# Side-chain swaps in a minibinder against a ProQ/FinO domain-containing protein

The target was a ProQ/FinO domain-containing protein, possibly represented here by a single domain. Its site combined helices, strands and loops, with a mixture of aromatic and acidic side chains.

Target sequence: MNRRITAVSKDFYNRRMGELVKQFPNVFNKSLPMPLAIGVHKVLAEQTDFTRKEINALLSVWTRRHEYVCAAVTHGFRVDLNGEFVEEISEEHLYGFSRAFDNLTKKQKAGFTRRWNRADTTDQFVCEPFECYVEAKVEEPVQTEEVCQECLI

Starting minibinder, 63 residues: SAETRALLAMVDRLEGAPPSPYRLAKIYQIKRLFKRRGLHREAEYARQAAEEFLRRWRELAAQ

In silico complex, binder last:
Amino acid sequence: MNRRITAVSKDFYNRRMGELVKQFPNVFNKSLPMPLAIGVHKVLAEQTDFTRKEINALLSVWTRRHEYVCAAVTHGFRVDLNGEFVEEISEEHLYGFSRAFDNLTKKQKAGFTRRWNRADTTDQFVCEPFECYVEAKVEEPVQTEEVCQECLI
Amino acid sequence: SAETRALLAMVDRLEGAPPSPYRLAKIYQIKRLFKRRGLHREAEYARQAAEEFLRRWRELAAQ
């Protein structure tokens, strides 16, 4: 029973999220978003005319997009509204994003990977990403009794 | 192993490259992979590389 997006909710999201994309383009990039700092709702409420309730509604949709899920597992860290490093995503949260990532289609993953790799070329040379976290599992790991089960990356 | 050496070499190249969030992400991915494999010395090496990367990045941002 997930038929809850109404024309009003959809129009609200498209308009107001578009405003956030324009105001904070380093963080709210539709195709290559950055994982958001914990507490970003408070900072957004302080720096914009959005209410906390509006921000919660917008970000609940934004963070469920496949682009955000891919970004979370790919970066593994969170940024502030200036795009600056804040902290690594906790193992608990990263595990949750990894589960959501596993439900994405191959086309969604490949599309994100391609865009992500191309963004790195803006630094004057092509740099191939290491893709073991996103796509491949290592078939020859050294297994010990100390292998951390919490790390699925 | 050959793969472990290749990953360590990649960490070195990433640390030496101009800072970007994408390169930091690659270093953290390698760190987590090492940790999952129980390669704790290698994971610590990658962690230190990421901290050095961040230190240089913050220095450049302050200029």
């Amino acid at each position: 029973m997930n038929r809850r997006i109404t024309a009003v909710s959809k129009d609200f999201y498209n308009r107001r999220m578009g405003e956030l994309v324009k105001q904070f383009p380093n963080v709210f990039n539709k195709s290559l978003p950055m994982p958001l700092a914990i507490g970003v709702h408070k900072v957004l409420a302080e720096q914009t005319d959005f209410t906390r309730k509006e921000i919660n509604a917008l970000l609940s949709v934004w963070t469920r997009r496949h682009e955000y899920v891919c970004a979370a597992v790919t970066h593994g860290f969170r940024v502030d509204l200036n795009g600056e490093f804040v902290e690594e995503i906790s193992e608990e949260h990263l595990y949750g994003f990894s589960r959501a990532f596993d439900n994405l289609t191959k086309k969604q993953k490949a599309g994100f990977t391609r865009r992500w790799n191309r963004a790195d070329t803006t630094d004057q040379f092509v740099c191939e990403p290491f893709e073991c976290y996103v796509e491949a599992k290592v078939e020859e790991p050294v297994q010990t009794e100390e292998v951390c089960q919490e790390c699925l990356i | 192993s050959a793969e472990t050496r290749a990953l360590l070499a990649m960490v070195d190249r990433l640390e030496g490259a101009p800072p970007s969030p994408y390169r930091l992400a690659k270093i953290y991915q390698i760190k987590r992979l090492f940790k999952r494999r129980g390669l704790h010395r290698e994971a610590e090496y990658a962690r230190q590389a990421a901290e050095e990367f961040l230190r240089r990045w913050r220095e450049l941002a302050a200029q």

All structures and binding outcomes came from computation, and none was measured. The starting binder met the target mainly through its second helix. Each variant carried one swap and was compared with the reference, meaning the best design up to that point.

## Along the second helix

Y22H was predicted to strengthen binding to the target. Near the start of the helix, the binder's Tyr22 had rested against target His75, Trp116, Ala119 and Asp120. Histidine stayed against Trp116 and Asp120 and added a hydrogen bond to the Trp116 backbone, which may explain the gain. Elsewhere, binder Arg32 bonded to the target's Val73 backbone and binder Arg36 reached target Glu135, while binder Arg23 lost its salt bridge to target Asp120. This variant became the reference.

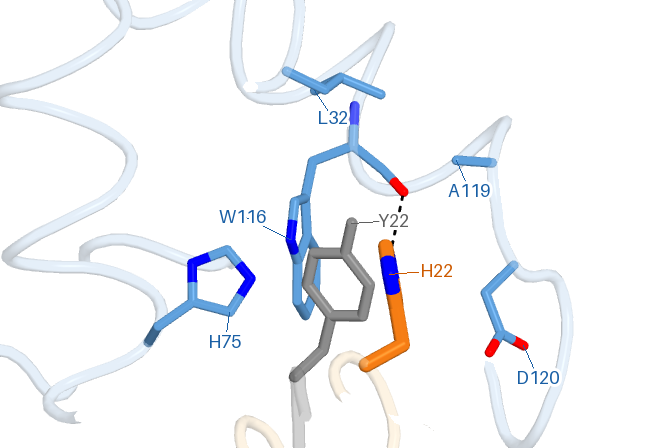
Y22H, with the old side chain in gray, the new one in orange, and target residues including His75, Trp116 and Asp120 in blue. Here and below, any dashes link polar atoms that lie close in one sampled model; the text counts only contacts that most of the models share.

In the modelled complex, R36A was an affinity-enhancing change. Arg36, toward the other end of the binder helix, had formed a salt bridge with target Glu135, whereas alanine only grazed target Lys137. Binder Arg32 also lost a hydrogen bond to the target's Cys132 backbone. These losses did not explain the improvement, though alanine's preference for helices may have contributed. The swap was carried forward alongside Y22H.

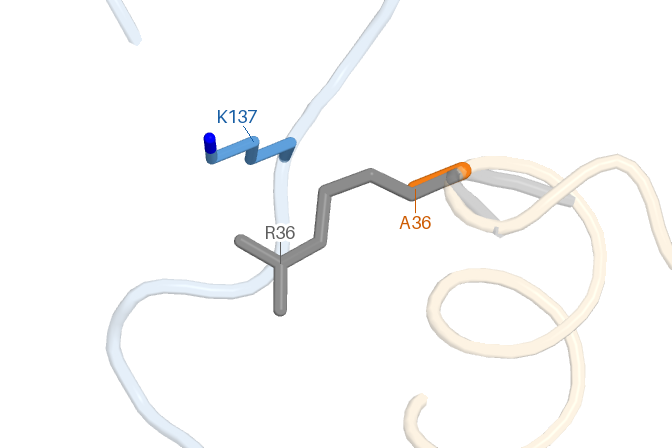
R36A near target Lys137, with the old binder laid onto the new pose.

When Q29E was introduced into the reference, predicted binding was greatly weakened. At mid-helix, binder Gln29 had made a hydrogen bond to the backbone of target Thr74. Glutamate lost that bond and lay against target Phe125, Cys127, Pro129 and Cys132, and binder Trp57 lost its hydrogen bond to target Glu84. A charged carboxylate cannot donate a hydrogen bond as an amide can, and it was probably costly to bury among largely nonpolar neighbours. Gln29 was retained.

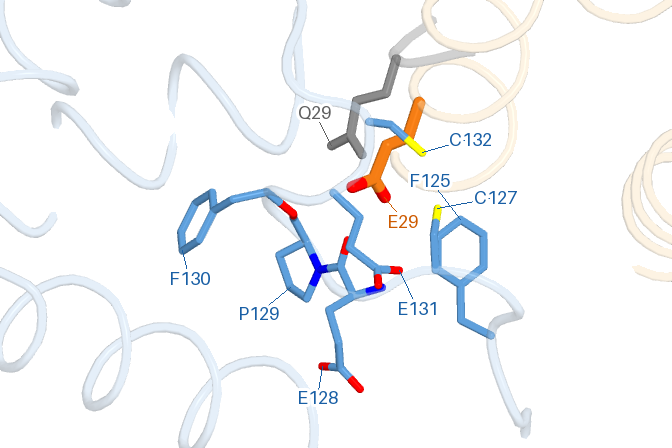
Q29E with target residues including Phe125, Cys127, Pro129 and Cys132.

## Around the target's Phe77, Phe85 and Glu91

Y28M weakened computed binding to the target. The binder's Tyr28 had lain across target Phe77, Phe85 and Glu88, and methionine no longer reached Phe85. The salt bridge from binder Lys31 to target Glu88 also disappeared, as did the bond from binder Arg32 to target Val73. Contacts gained by binder Pro21 and Arg23 did not compensate. A broad, rigid ring probably suited the paired phenylalanines better than a flexible chain, and the swap was dropped.

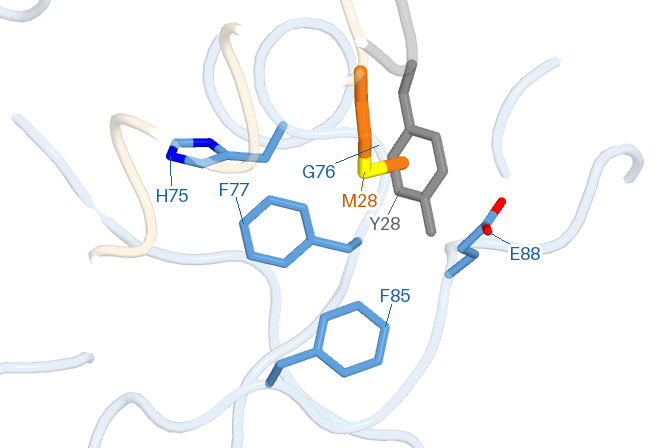
Y28M with target His75, Gly76, Phe77, Phe85 and Glu88.

The L54Y variant was predicted to be an affinity-reducing change. Leu54, on the binder's third helix, had touched target Phe85, and tyrosine did the same. Binder Leu33 and Trp57 even gained contacts, with target Glu135 and Phe77 respectively. The contacts therefore left the decline unexplained, although the larger, more polar ring may have fitted less comfortably. Leucine stayed.

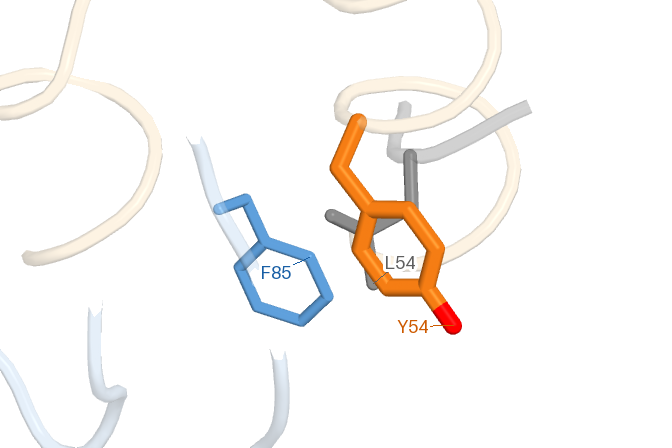
L54Y beside target Phe85.

With K35L placed in the reference, modelled binding was weakened. Lys35, late in the binder's second helix, had formed a salt bridge with target Glu91, while leucine found no lasting partner on the target. Losing that charge pair was the likely cost, since a shorter, neutral side chain offers little to a carboxylate. Lysine was kept.

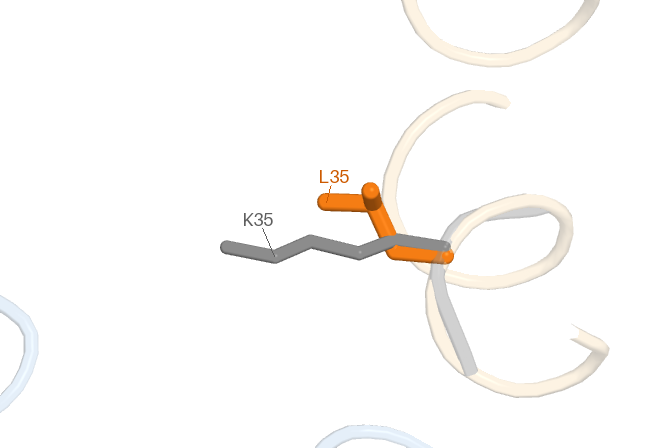
K35L, with the old binder laid onto the new pose and no target residue near enough to draw.

P21H strengthened predicted binding to the target. At the start of the second helix, the reference's Pro21 had only brushed target Met34, His75 and Phe77. Histidine settled against target Met34, Phe77 and Gly83 and hydrogen-bonded to the Gly83 backbone. Its longer reach and polar ring plausibly allowed a fit that proline could not make. Farther along, binder Arg32 gained contact with target Ala136, and binder Ala36 with target Glu135. The reference now carried P21H/Y22H/R36A.

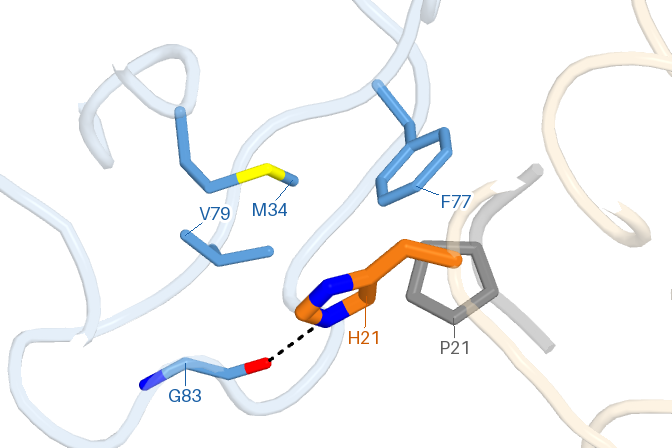
P21H with target Met34, Phe77, Val79 and Gly83.

For the binder in complex with the target, Y28R was computed to be a strongly affinity-reducing change. Binder Tyr28 had covered target Phe77, Phe85 and Glu88, but the arginine variant could not be placed reliably, so its contacts were unknown. Taken with Y28M, the result suggested that this patch favored an aromatic ring over a flexible chain, even one whose charge complemented Glu88. Tyrosine remained.

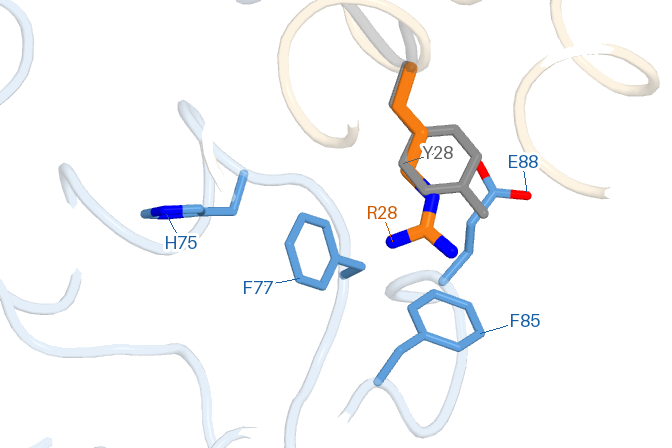
Y28R laid onto the earlier design's pose, with target His75, Phe77, Phe85 and Glu88.

## Facing the target's Pro129 to Ala136

When R37V was introduced, predicted binding was left essentially unchanged. Arg37, at the far end of the binder's second helix, had made a salt bridge with target Glu135, and valine made no persistent contact. Binder Arg32 and Ala36 also lost touch with target Ala136 and Glu135, respectively. This edge of the interface appeared to contribute little, and the reference stood.

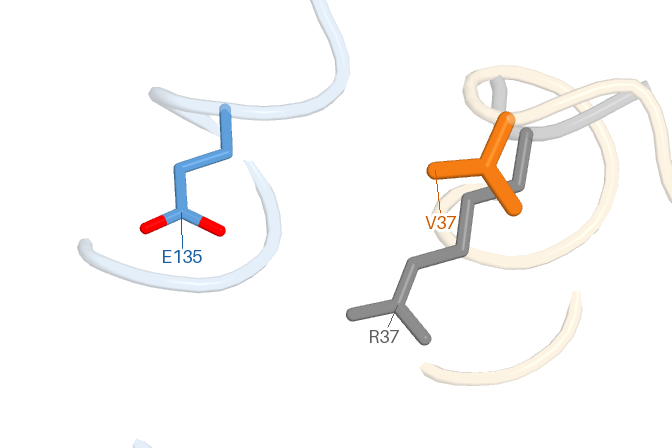
R37V with target Glu135.

Q29N was predicted to weaken binding to the target. Binder Gln29 had combined its bond to the target's Thr74 backbone with contacts to target Pro129 and Cys132. Asparagine, one methylene shorter, kept the bond and Cys132 but lost Pro129. Other losses included the links from binder Lys26 to target Asp120 and from binder Arg32 to target Val73. Alongside Q29E, this implied that both the amide and its reach mattered. The swap was set aside.

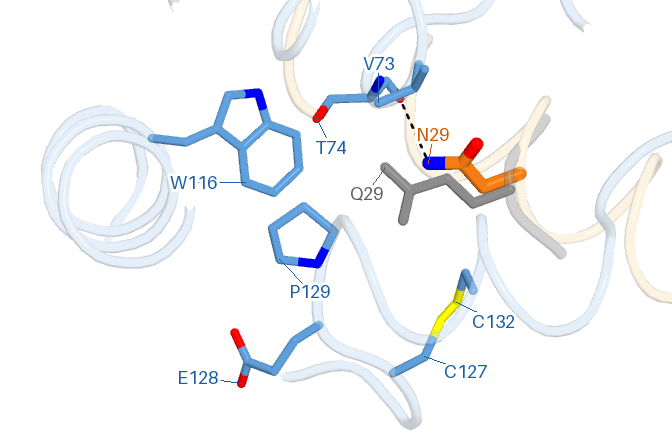
Q29N with target residues including Val73, Thr74, Pro129 and Cys132.

## The binder's first helix and adjoining loop

The M10L variant was affinity-neutral in the prediction. Met10, on the binder's first helix, had only skimmed target Phe125, and leucine did likewise. Binder Gln29 lost contact with target Cys132, and binder Arg37 lost its salt bridge to target Glu135, without evident cost. Either hydrophobic side chain seemed adequate at this peripheral position, and methionine stayed.

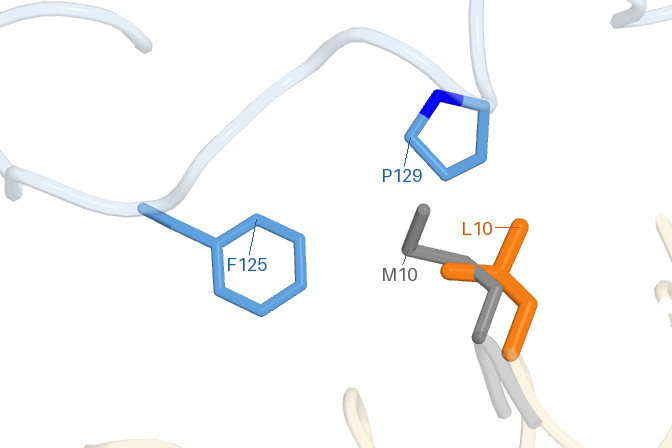
M10L with target Phe125 and Pro129.

Introducing S20T left computed binding about the same. In the loop preceding the binder's second helix, neither serine nor threonine held a stable contact with the target, so the added methyl group presumably had little to act on. Binder Arg32 lost its contact with target Ala136. The swap was not carried forward.

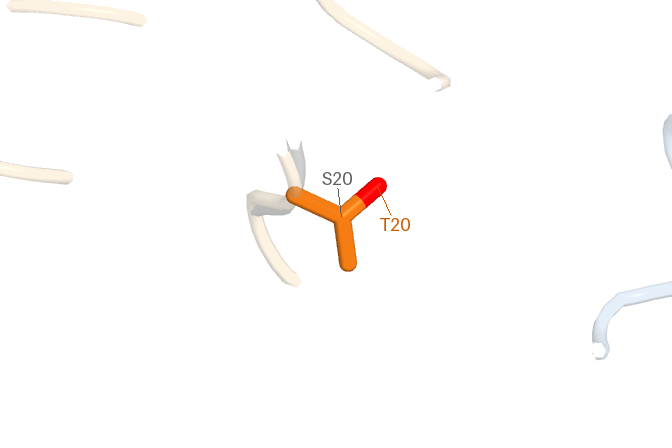
S20T, with no target residue close enough to be shown.

## Around the target's Trp116

H22K left predicted binding to the target essentially unchanged. Binder His22 had bonded to the target's Trp116 backbone while touching Trp116, Ala119 and Asp120. Lysine bonded to the backbones of target Trp116 and Ala119 and lay along Trp116 and Val126. Among other shifts, binder Ala25 and Lys26 lost contact with that tryptophan. Histidine and lysine shared a backbone bond that the original tyrosine lacked, suggesting that this bond mattered more than a ring. His22 was retained.

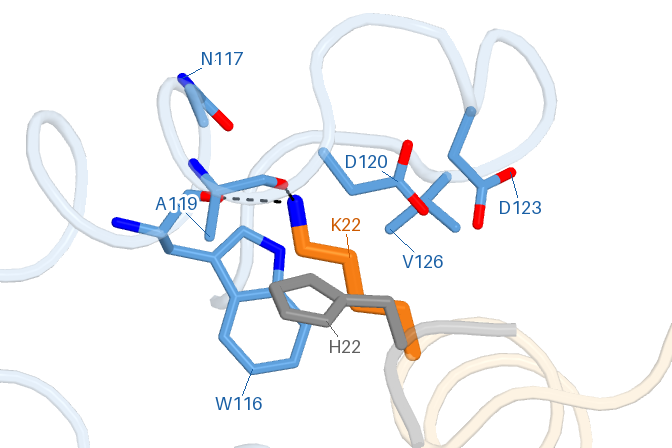
H22K with target residues including Trp116, Ala119, Asp120 and Val126.

In the modelled complex, K26I was an affinity-neutral change. Lys26, a helical turn beyond binder His22, had touched target Trp116 and formed salt bridges with target Asp120 and Asp123. Isoleucine gave up the charge pairs but nestled against target Trp116 and Phe125. Hydrophobic contact may have offset the lost attraction, along with the contacts shed by binder His22, Arg32 and Ala36. The reference kept lysine.

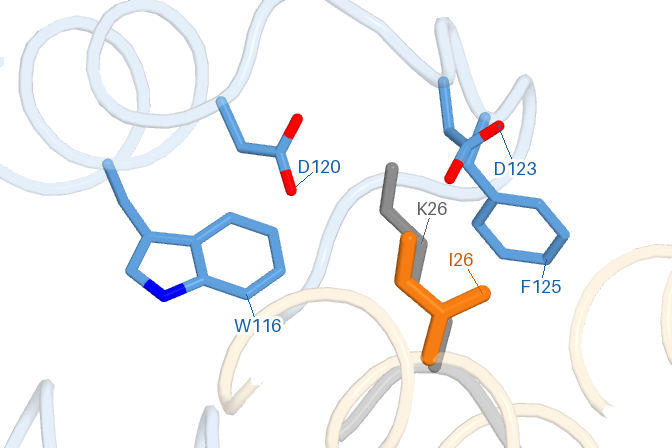
K26I with target Trp116, Asp120, Asp123 and Phe125.

## The edge and centre of the contact helix

When R37H was made in the reference, expected binding stayed much the same. Histidine lacked the salt bridge from binder Arg37 to target Glu135 and formed no consistent contact of its own. As with valine, binder Arg32 parted from target Ala136, and binder Ala36 from Glu135. That such different replacements were tolerated supported the view that this salt bridge was dispensable. The reference was unchanged.

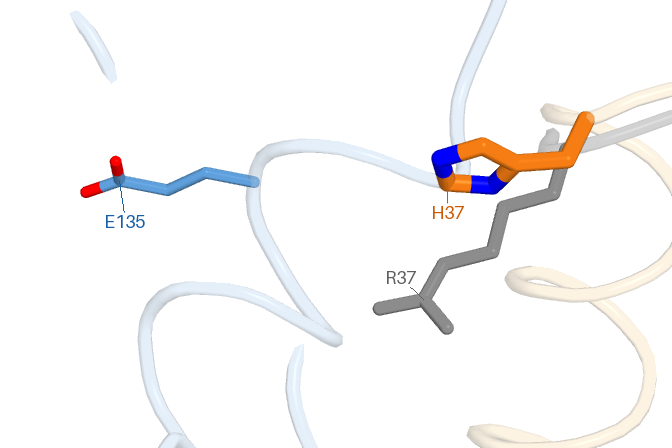
R37H with target Glu135.

A25S weakened predicted binding to the target. The methyl group of binder Ala25 had sat against target His75 and Trp116 in the middle of the interface. Serine exchanged those contacts for a hydrogen bond to His75. Nearby, binder Arg23 gained contact with target Asp123 but lost a bond to target Thr122, while binder His22 lost target Ala119 and binder Lys26 lost its salt bridge to target Asp120. The new bond probably did not repay the cost of placing a hydroxyl in this snug spot, and alanine was kept.

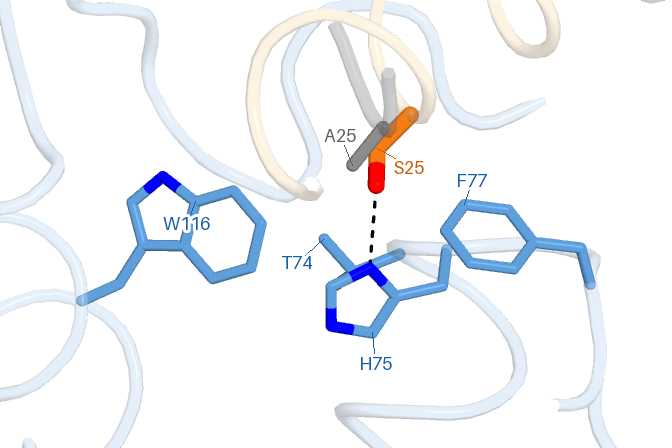
A25S with target Thr74, His75, Phe77 and Trp116.

## The interface as a whole

The best design in the series was P21H/Y22H/R36A. Its predicted binding ranked far above that of the start, and its interface was modelled with confidence.

Final sequence: SAETRALLAMVDRLEGAPPSHHRLAKIYQIKRLFKARGLHREAEYARQAAEEFLRRWRELAAQ

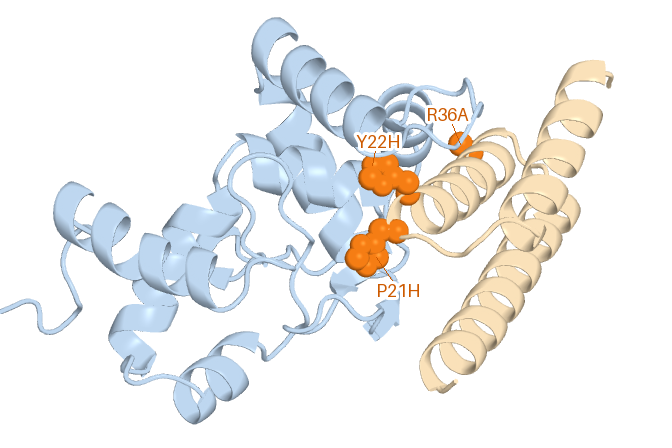
The final complex, with the target in pale blue, the binder in pale orange, and side chains that differ from the start as orange spheres.

The predictions favored an interface carried by the binder's second helix, with a closely fitted centre. That meant a small nonpolar Ala25 against target His75 and Trp116, an aromatic Tyr28 across target Phe77 and Phe85, and the full-length amide of Gln29 reaching the target's Thr74 backbone. At the helix start they favored side chains able to bond to target backbone: histidine at binder position 21, and histidine or lysine at 22. They also preferred binder Lys35 opposite target Glu91, binder Leu54 beside target Phe85, and alanine over arginine at binder position 36.

Salt bridges appeared unequal in value. Replacing binder Lys35 reduced predicted binding, whereas the charges at binder positions 26, 36 and 37 could be removed without penalty. Binder positions 10 and 20 tolerated conservative swaps. Binder Arg23, Leu24, Lys31, Arg32 and Leu33 contacted the target but were never varied, so their preferences remained open.

The predictions argued most strongly against glutamate at binder position 29 and arginine at 28. They also disfavored a shortened amide at 29, methionine at 28, a hydroxyl at 25, leucine at 35 and tyrosine at 54.